The starting design was a 120-residue nanobody (VHH), modelled against an arthropod alpha-actinin-like protein, possibly a single domain of it.

Target sequence: MGELRGLKALEAWSRKATDGYKGVKVCNLTTSWRDGLAFCALIHHFRPDLIEFDSLTKENALFNNQLAFSVAAKHLGVTALLDAEDMVTCAEPDLWSVATYLSQFYEVFEGSKHRTTTTDKPSTQPSNH

Starting nanobody, numbered sequentially rather than by an antibody scheme: QVQLQESGGGLVQAGGSLRLSCAASGSIFSIQGMGWYRQAPGKQRELVAHSDSGGSTYYADSVKGRFTISRDNAKNTVYLQMNSLKPEDTAVYYCNALIELRSGKARAYWGQGTQVTVSS

A model of the two together, with the target as the first chain:
Amino acid sequence: MGELRGLKALEAWSRKATDGYKGVKVCNLTTSWRDGLAFCALIHHFRPDLIEFDSLTKENALFNNQLAFSVAAKHLGVTALLDAEDMVTCAEPDLWSVATYLSQFYEVFEGSKHRTTTTDKPSTQPSNH
Amino acid sequence: QVQLQESGGGLVQAGGSLRLSCAASGSIFSIQGMGWYRQAPGKQRELVAHSDSGGSTYYADSVKGRFTISRDNAKNTVYLQMNSLKPEDTAVYYCNALIELRSGKARAYWGQGTQVTVSS
Repeated sequence: MGELRGLKALEAWSRKATDGYKGVKVCNLTTSWRDGLAFCALIHHFRPDLIEFDSLTKENALFNNQLAFSVAAKHLGVTALLDAEDMVTCAEPDLWSVATYLSQFYEVFEGSKHRTTTTDKPSTQPSNH
Repeated sequence: QVQLQESGGGLVQAGGSLRLSCAASGSIFSIQGMGWYRQAPGKQRELVAHSDSGGSTYYADSVKGRFTISRDNAKNTVYLQMNSLKPEDTAVYYCNALIELRSGKARAYWGQGTQVTVSS
């Protein structure tokens, strides 16, 4: 992946994070997410303690989405912005909705990495106010 | 840092109209899109409408034909014209923007919310 930006970078990130998961192939920010397996894979990749991925099947799309959304809200502070029934019934989920929801995962999983790179020592002498 | 400021909420009788506005300010490299979500008590936050950087719009089925989203890109501002309001539209309305940061990352930003109450 080259120097991707914006929504393309978000898509590429989610594709890499979910690579190797059975039944998951992220090709877009719309239809690839309908059955909920990609959401569950994304959570499992970073937090394997939260999802029993091997127990999931593509045919249980409603359950998969409900599980991902509830686990993410309860354990990761990711606000549920998508409706599980809409994901299952809508032939092409709204790009904006999925991207906005996924951007929350990016902040949770990659934001702390940025914070862990800061120095633990002050860089300046105490100032006189 | 990016801030979104909503205005235009309030109390209105059923059948009435309101216009919401939301301005984005701060360290903005590129706005990918702006839109509106709403959350009623005890319910999940839901998408109402959005407008992307290319001018494409989306509306939830429950508001189609009654609500109109528009943008002023020069002001980084989004508007929601809400006509034929129903009690079911009662919620806190949140402005939302998906913004490309200088780093290249896409991040969602939210306003503090504005209350819309539609009395029967």

The nanobody's CDR3 lay along target Arg5, Gly6 and Leu7 and across the helix bearing Trp96, Ala99, Tyr106 and Glu107. CDR2 met target Asp94 and Trp96, while framework residues Tyr37, Gln44, Arg45 and Trp110 gathered around the target loop from Ala80 to Leu82. All structures and binding outcomes here came from computation, not experiment. Each candidate was made from the best design up to that point, called the baseline.

The first candidate carried S30R in CDR1, where Ser30 had no lasting contact with the target. The predicted grip was tightened, and the mutation entered the baseline. Arg30 found no steady partner either, so the contacts did not explain the gain.

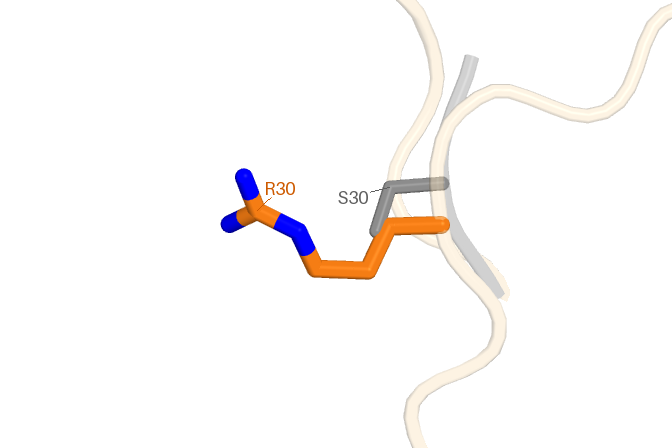
S30R, with no target residue near enough to draw; close-ups show old side chains in gray, new ones in orange and target residues in blue. Here and below, any dashes link polar atoms that lie close in one sampled model; the description keeps to bonds found in a majority of the models.

L98V shortened a CDR3 side chain that rested against target Leu7, Trp96 and Ala99. For predicted binding, the mutation was very harmful. The complex could no longer be modelled with confidence. Valine is shorter than leucine and branches closer to the backbone, so it probably could not fill this hydrophobic patch.

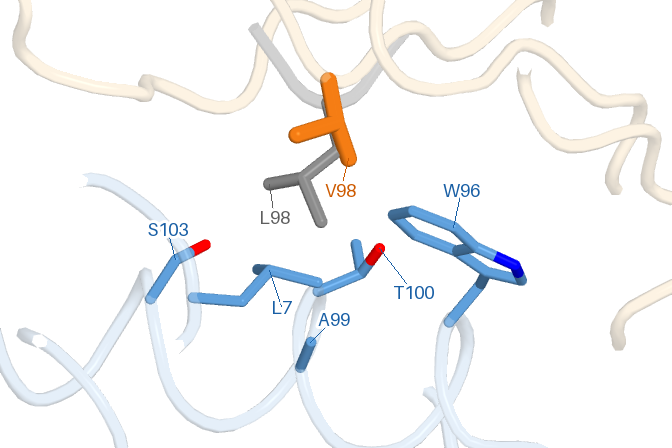
L98V laid onto the baseline pose, with target Leu7, Trp96 and Ala99.

G104W replaced the CDR3 glycine whose backbone hydrogen-bonded to that of target Gly6. With it in place, the target was predicted to be engaged far worse than by the baseline. Trp104 lay against target Tyr106, binder Lys105 hydrogen-bonded to that tyrosine, and binder Phe29 touched target Arg5. However, the bond to Gly6 disappeared, as did the backbone bond from binder Leu101 to Arg5. The loop likely needed glycine's small size or flexibility to make these bonds.

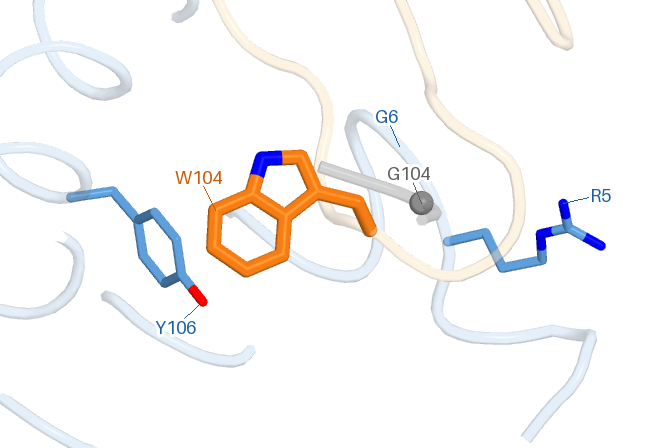
G104W, with target Arg5, Gly6 and Tyr106.

D52Y/N96Y changed CDR2 Asp52, which had no stable target contact, and CDR3 Asn96, which grazed target Thr100. Swapped into the baseline, the pair severely impaired predicted binding. No reliable pose emerged. Two large rings may have crowded the interface, but their effects could not be separated.

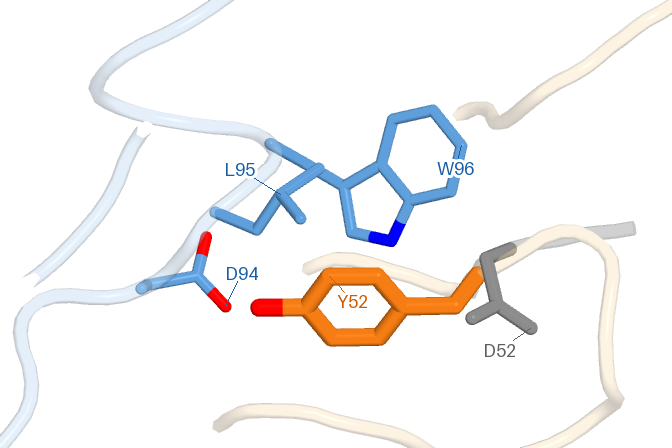
D52Y laid onto the baseline pose, with target Asp94, Leu95 and Trp96.

Y58H/G104E altered CDR2 Tyr58, which leaned on target Asp94, together with Gly104, the backbone partner of target Gly6. Much looser binding was predicted. His58 still touched Asp94, but Glu104 had no steady contact. Binder Leu101 and Arg102 lost their backbone bonds to target Arg5, and Leu98 parted from target Leu7. The resemblance to G104W pointed to the loss of glycine, although the histidine could have contributed.

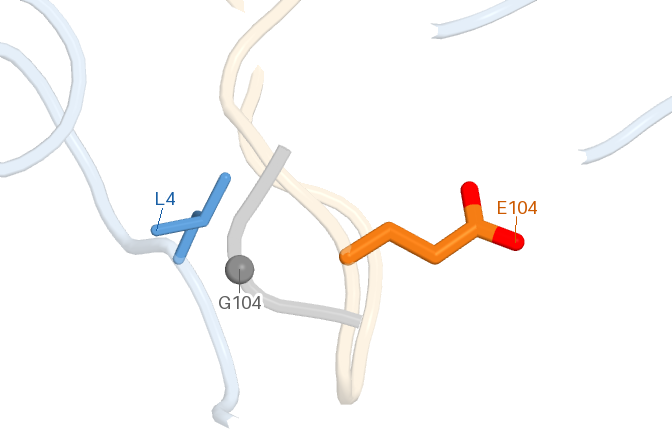
G104E, with the baseline binder laid onto the new pose and target Leu4 drawn.

The binder was next altered by Y58K alone, replacing the ring beside target Asp94. Its modelled hold on the target was strengthened, and Lys58 joined Arg30 in the baseline. The lysine kept the contact with Asp94. A positive side chain plausibly suited this acidic neighbour, although no salt bridge appeared in this model.

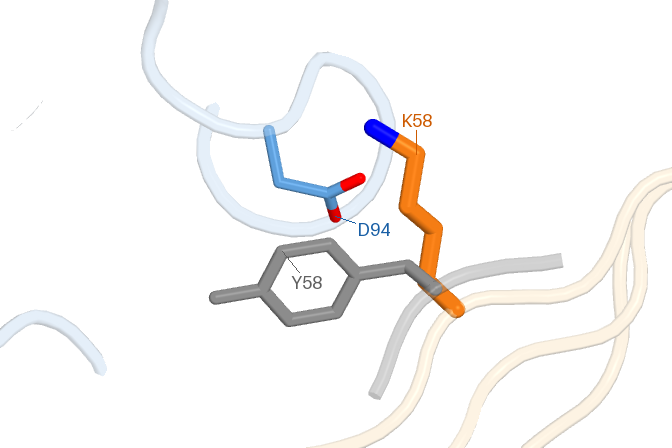
Y58K, with target Asp94.

R102E reversed the charge of a CDR3 residue that bonded to target Arg5 through its backbone. The mutation was essentially inconsequential for predicted binding and was not retained. Glu102 kept the same hydrogen bond, while binder Trp110 lost touch with target Thr100. A contact made by the main chain was presumably indifferent to side-chain charge.

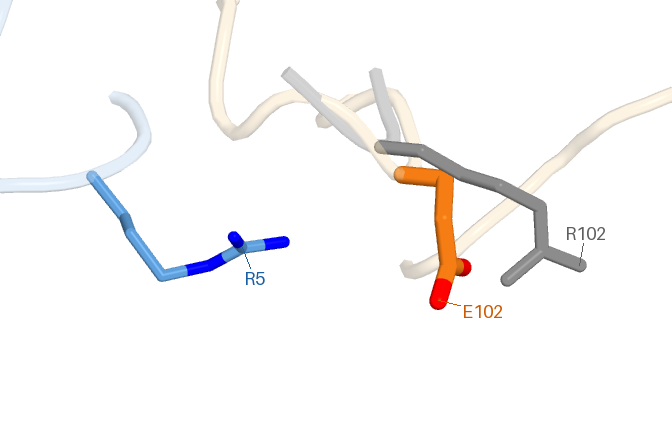
R102E, with target Arg5.

E100W/R102D changed that position again, along with CDR3 Glu100, which lay against target Arg5 and Gly6 and formed a salt bridge with the arginine. This candidate was predicted to engage the target far less well than the baseline did. Its placement on the target was uncertain. Since position 102 had tolerated another acidic residue, the likelier cause was trading the Glu100 salt bridge for a bulky ring, though E100W was not tested alone.

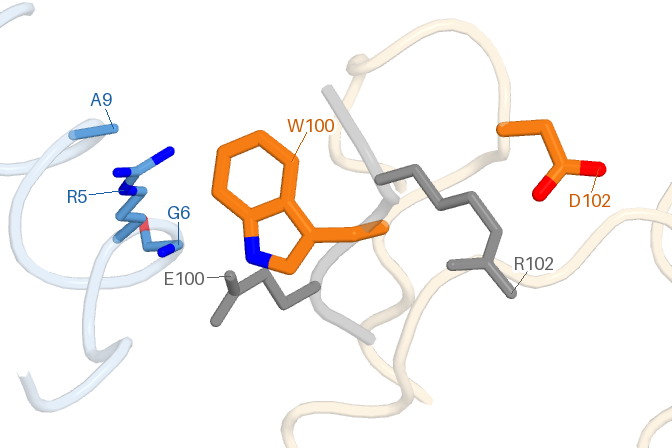
E100W/R102D, with target Arg5, Gly6 and Ala9.

R107Y replaced the CDR3 arginine that touched and salt-bridged target Glu107. The exchange greatly weakened computed binding. The pose shifted, binder Tyr107 settled against target Tyr106, and binder Leu98 lost target Leu7 and Ala99. The charge pair had probably held this end of CDR3 in position, which a neutral ring could not do.

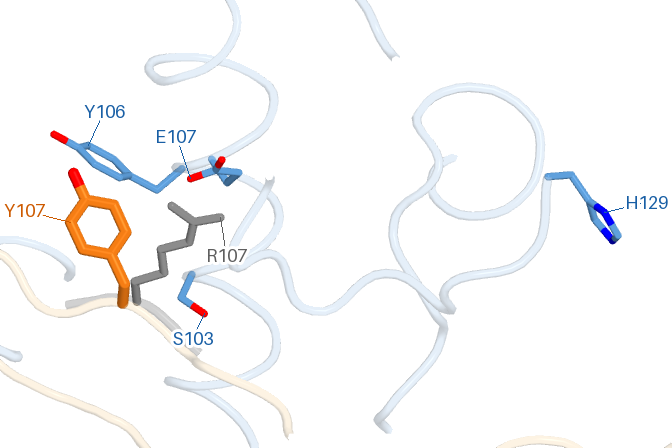
R107Y, with target Ser103, Tyr106 and Glu107.

S103R enlarged a CDR3 serine that only brushed target Arg5. The prediction was for much looser binding. Arg103 made no lasting contact, and binder Leu98 drew away from target Leu7. A long cation near Arg5 may have been repelled or may have disturbed the loop, but the contacts explained little of so large a loss.

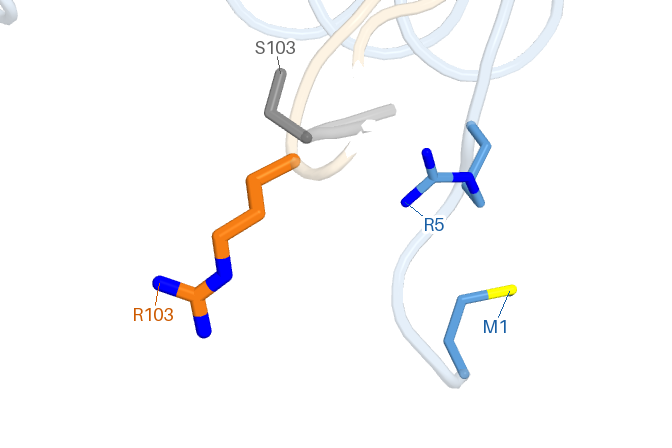
S103R, with target Met1 and Arg5.

Q32F put an aromatic ring in CDR1, where Gln32 lay against target Trp96. The predicted grip was greatly loosened. No dependable binding arrangement was found. Although an aromatic partner might seem to suit tryptophan, the rigid ring may not have fitted the available space.

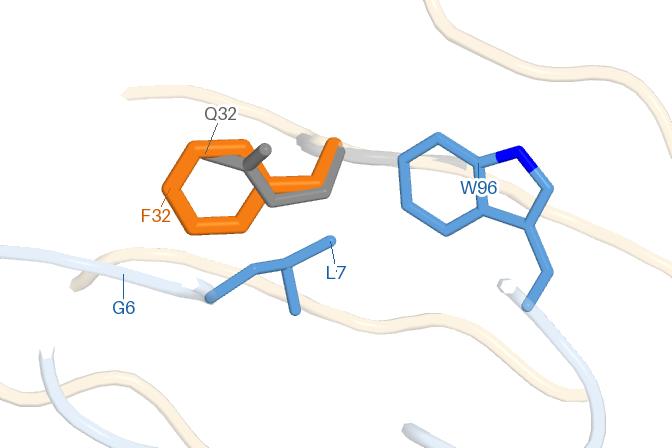
Q32F laid onto the baseline pose, with target Gly6, Leu7 and Trp96.

K105V/A106V changed adjacent CDR3 residues. Lys105 touched target Tyr106 and Glu107, forming a salt bridge with the latter, and Ala106 sat against target Gly6. For predicted binding, the pair was beneficial, and both valines were carried forward. Val105 kept the tyrosine contact without the salt bridge, and Val106 reached target Leu7 as well as Gly6. Binder Leu98 gave up Leu7, and binder Arg107 stopped packing against Glu107 but kept its salt bridge. Better hydrophobic coverage or a stiffer loop could account for the gain, which could not be assigned to either valine alone.

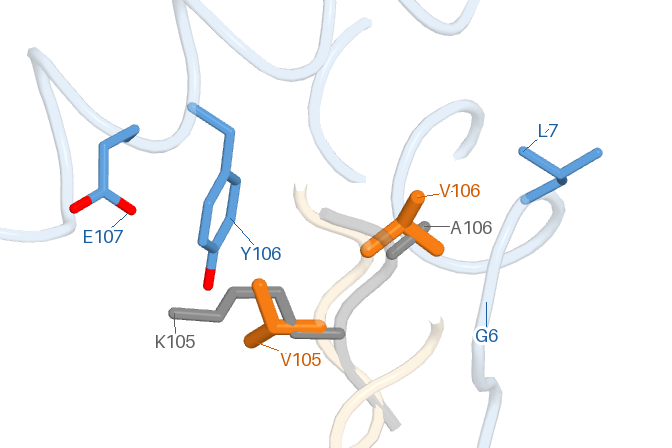
K105V/A106V, with target Gly6, Leu7, Tyr106 and Glu107.

Q32R revisited Gln32, which now only skimmed target Leu7 and Trp96. With arginine there, the target was engaged about as well as by the baseline in the prediction, and glutamine stayed. Arg32 rested against Trp96. Taken with Q32F, this suggested that the site accepted long, flexible, polar side chains more readily than a rigid ring.

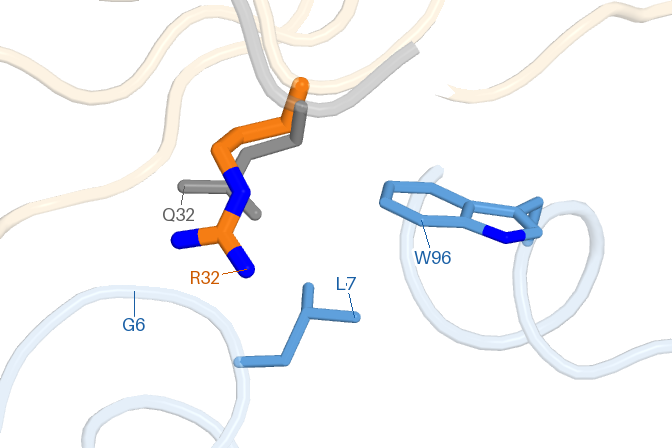
Q32R, with target Gly6, Leu7 and Trp96.

R107K exchanged one cation for another at the salt bridge with target Glu107. The swap did not appreciably alter predicted binding and was not adopted. Lys107 preserved the bridge and also lay against the glutamate. The contrast with tyrosine implied that positive charge mattered more here than the exact side chain.

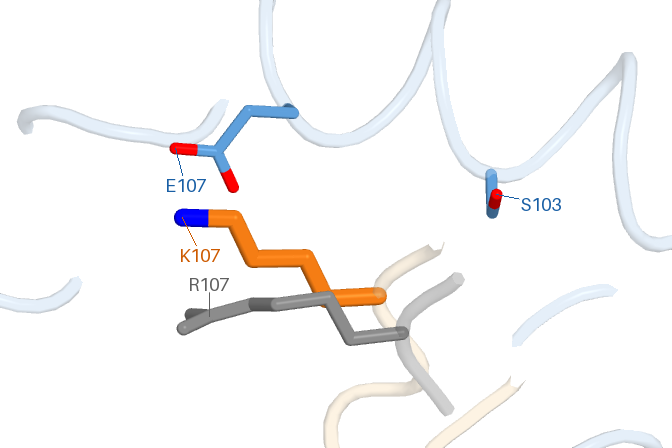
R107K, with target Ser103 and Glu107.

G35R added a long side chain at the end of CDR1, where Gly35 had no steady target contact. Binding was computed to be far looser. Yet Arg35 formed a salt bridge with target Asp94, touched Trp96 and hydrogen-bonded to Ser97, and binder Lys58 also bridged to Asp94. Elsewhere, binder Arg30 moved clear of target Arg5, but Arg45 lost target Leu81, and binder Arg107 came near the like charge of target Arg115. Accommodating the arginine may have strained the overall fit more than the added contacts repaid.

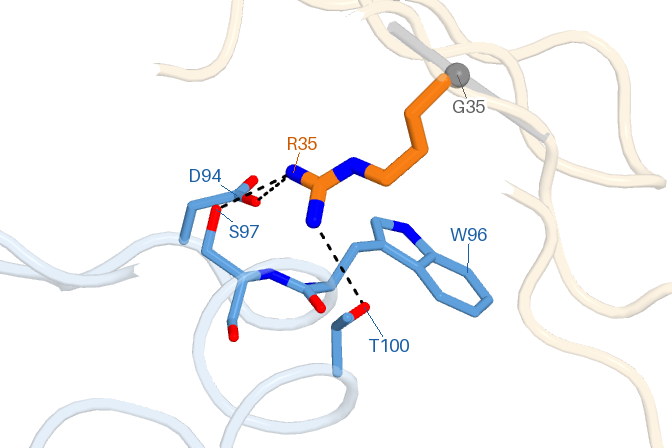
G35R, with target Asp94, Trp96, Ser97 and Thr100.

V106I slightly enlarged the CDR3 residue covering target Gly6 and Leu7. The predicted grip remained about as it was, so valine was kept. Ile106 held both contacts and extended to target Leu10. There appeared to be room for the extra carbon but little to gain from it.

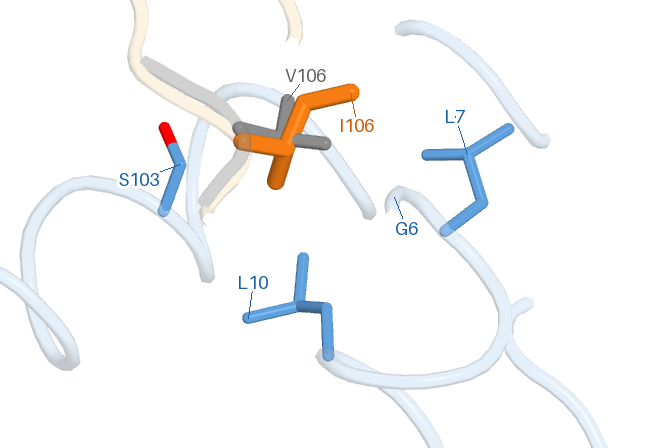
V106I, with target Gly6, Leu7 and Leu10.

L101F/A108L enlarged two CDR3 residues: Leu101, which bonded to target Arg5 through its backbone, and Ala108, which lightly touched target Thr100 and Ser103. The pair was harmful to predicted binding and was not kept. Phe101 retained the backbone bond and Leu108 pressed against target Thr100 and Gln104, but binder Val106 lost target Leu7. The added bulk may have eased the loop off that leucine, with neither mutation tested separately.

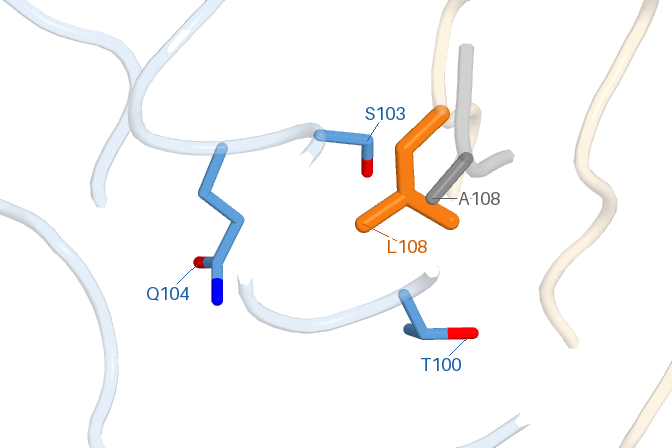
A108L, with target Thr100, Ser103 and Gln104.

The best design overall was S30R/Y58K/K105V/A106V. Its predicted binding was far better than that of the starting design, and its interface was modelled with confidence, although Arg30 lay close to the like charge of target Arg5.

Final sequence: QVQLQESGGGLVQAGGSLRLSCAASGSIFRIQGMGWYRQAPGKQRELVAHSDSGGSTKYADSVKGRFTISRDNAKNTVYLQMNSLKPEDTAVYYCNALIELRSGVVRAYWGQGTQVTVSS

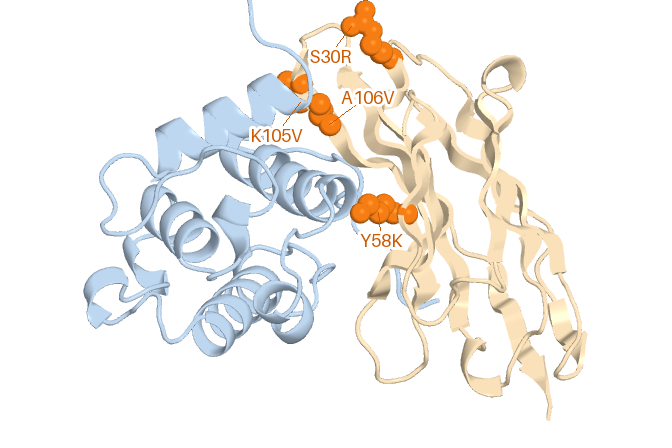
The final complex, with the target in pale blue, the binder in pale orange and the side chains that differ from the start as orange spheres.

For this target, the predictions favored a CDR3 that followed target Arg5 and Gly6 closely, with backbone hydrogen bonds from binder positions 101, 102 and 104, glycine at 104 and, probably, an acidic residue at 100. They favored leucine at binder position 98 against target Trp96 and Ala99, and arginine or lysine at 107 opposite target Glu107. Modest hydrophobic side chains suited binder positions 105 and 106, covering target Tyr106 and Leu7. Lysine was preferred to tyrosine at binder position 58 beside target Asp94, and arginine to serine at 30 for no evident structural reason. Binder His50 on target Asp94 and Trp96, and the framework contacts around target Leu81, remained in the final interface but were never varied.

The predictions disfavored shortening binder Leu98, replacing Gly104, placing aromatic rings at 32 or 107, and putting arginine at 35 or 103. Bulky pairs at 52 and 96 or at 101 and 108 also fared poorly. New contacts generally did not compensate for disturbing the existing hold on the target's Arg5 to Leu7 segment.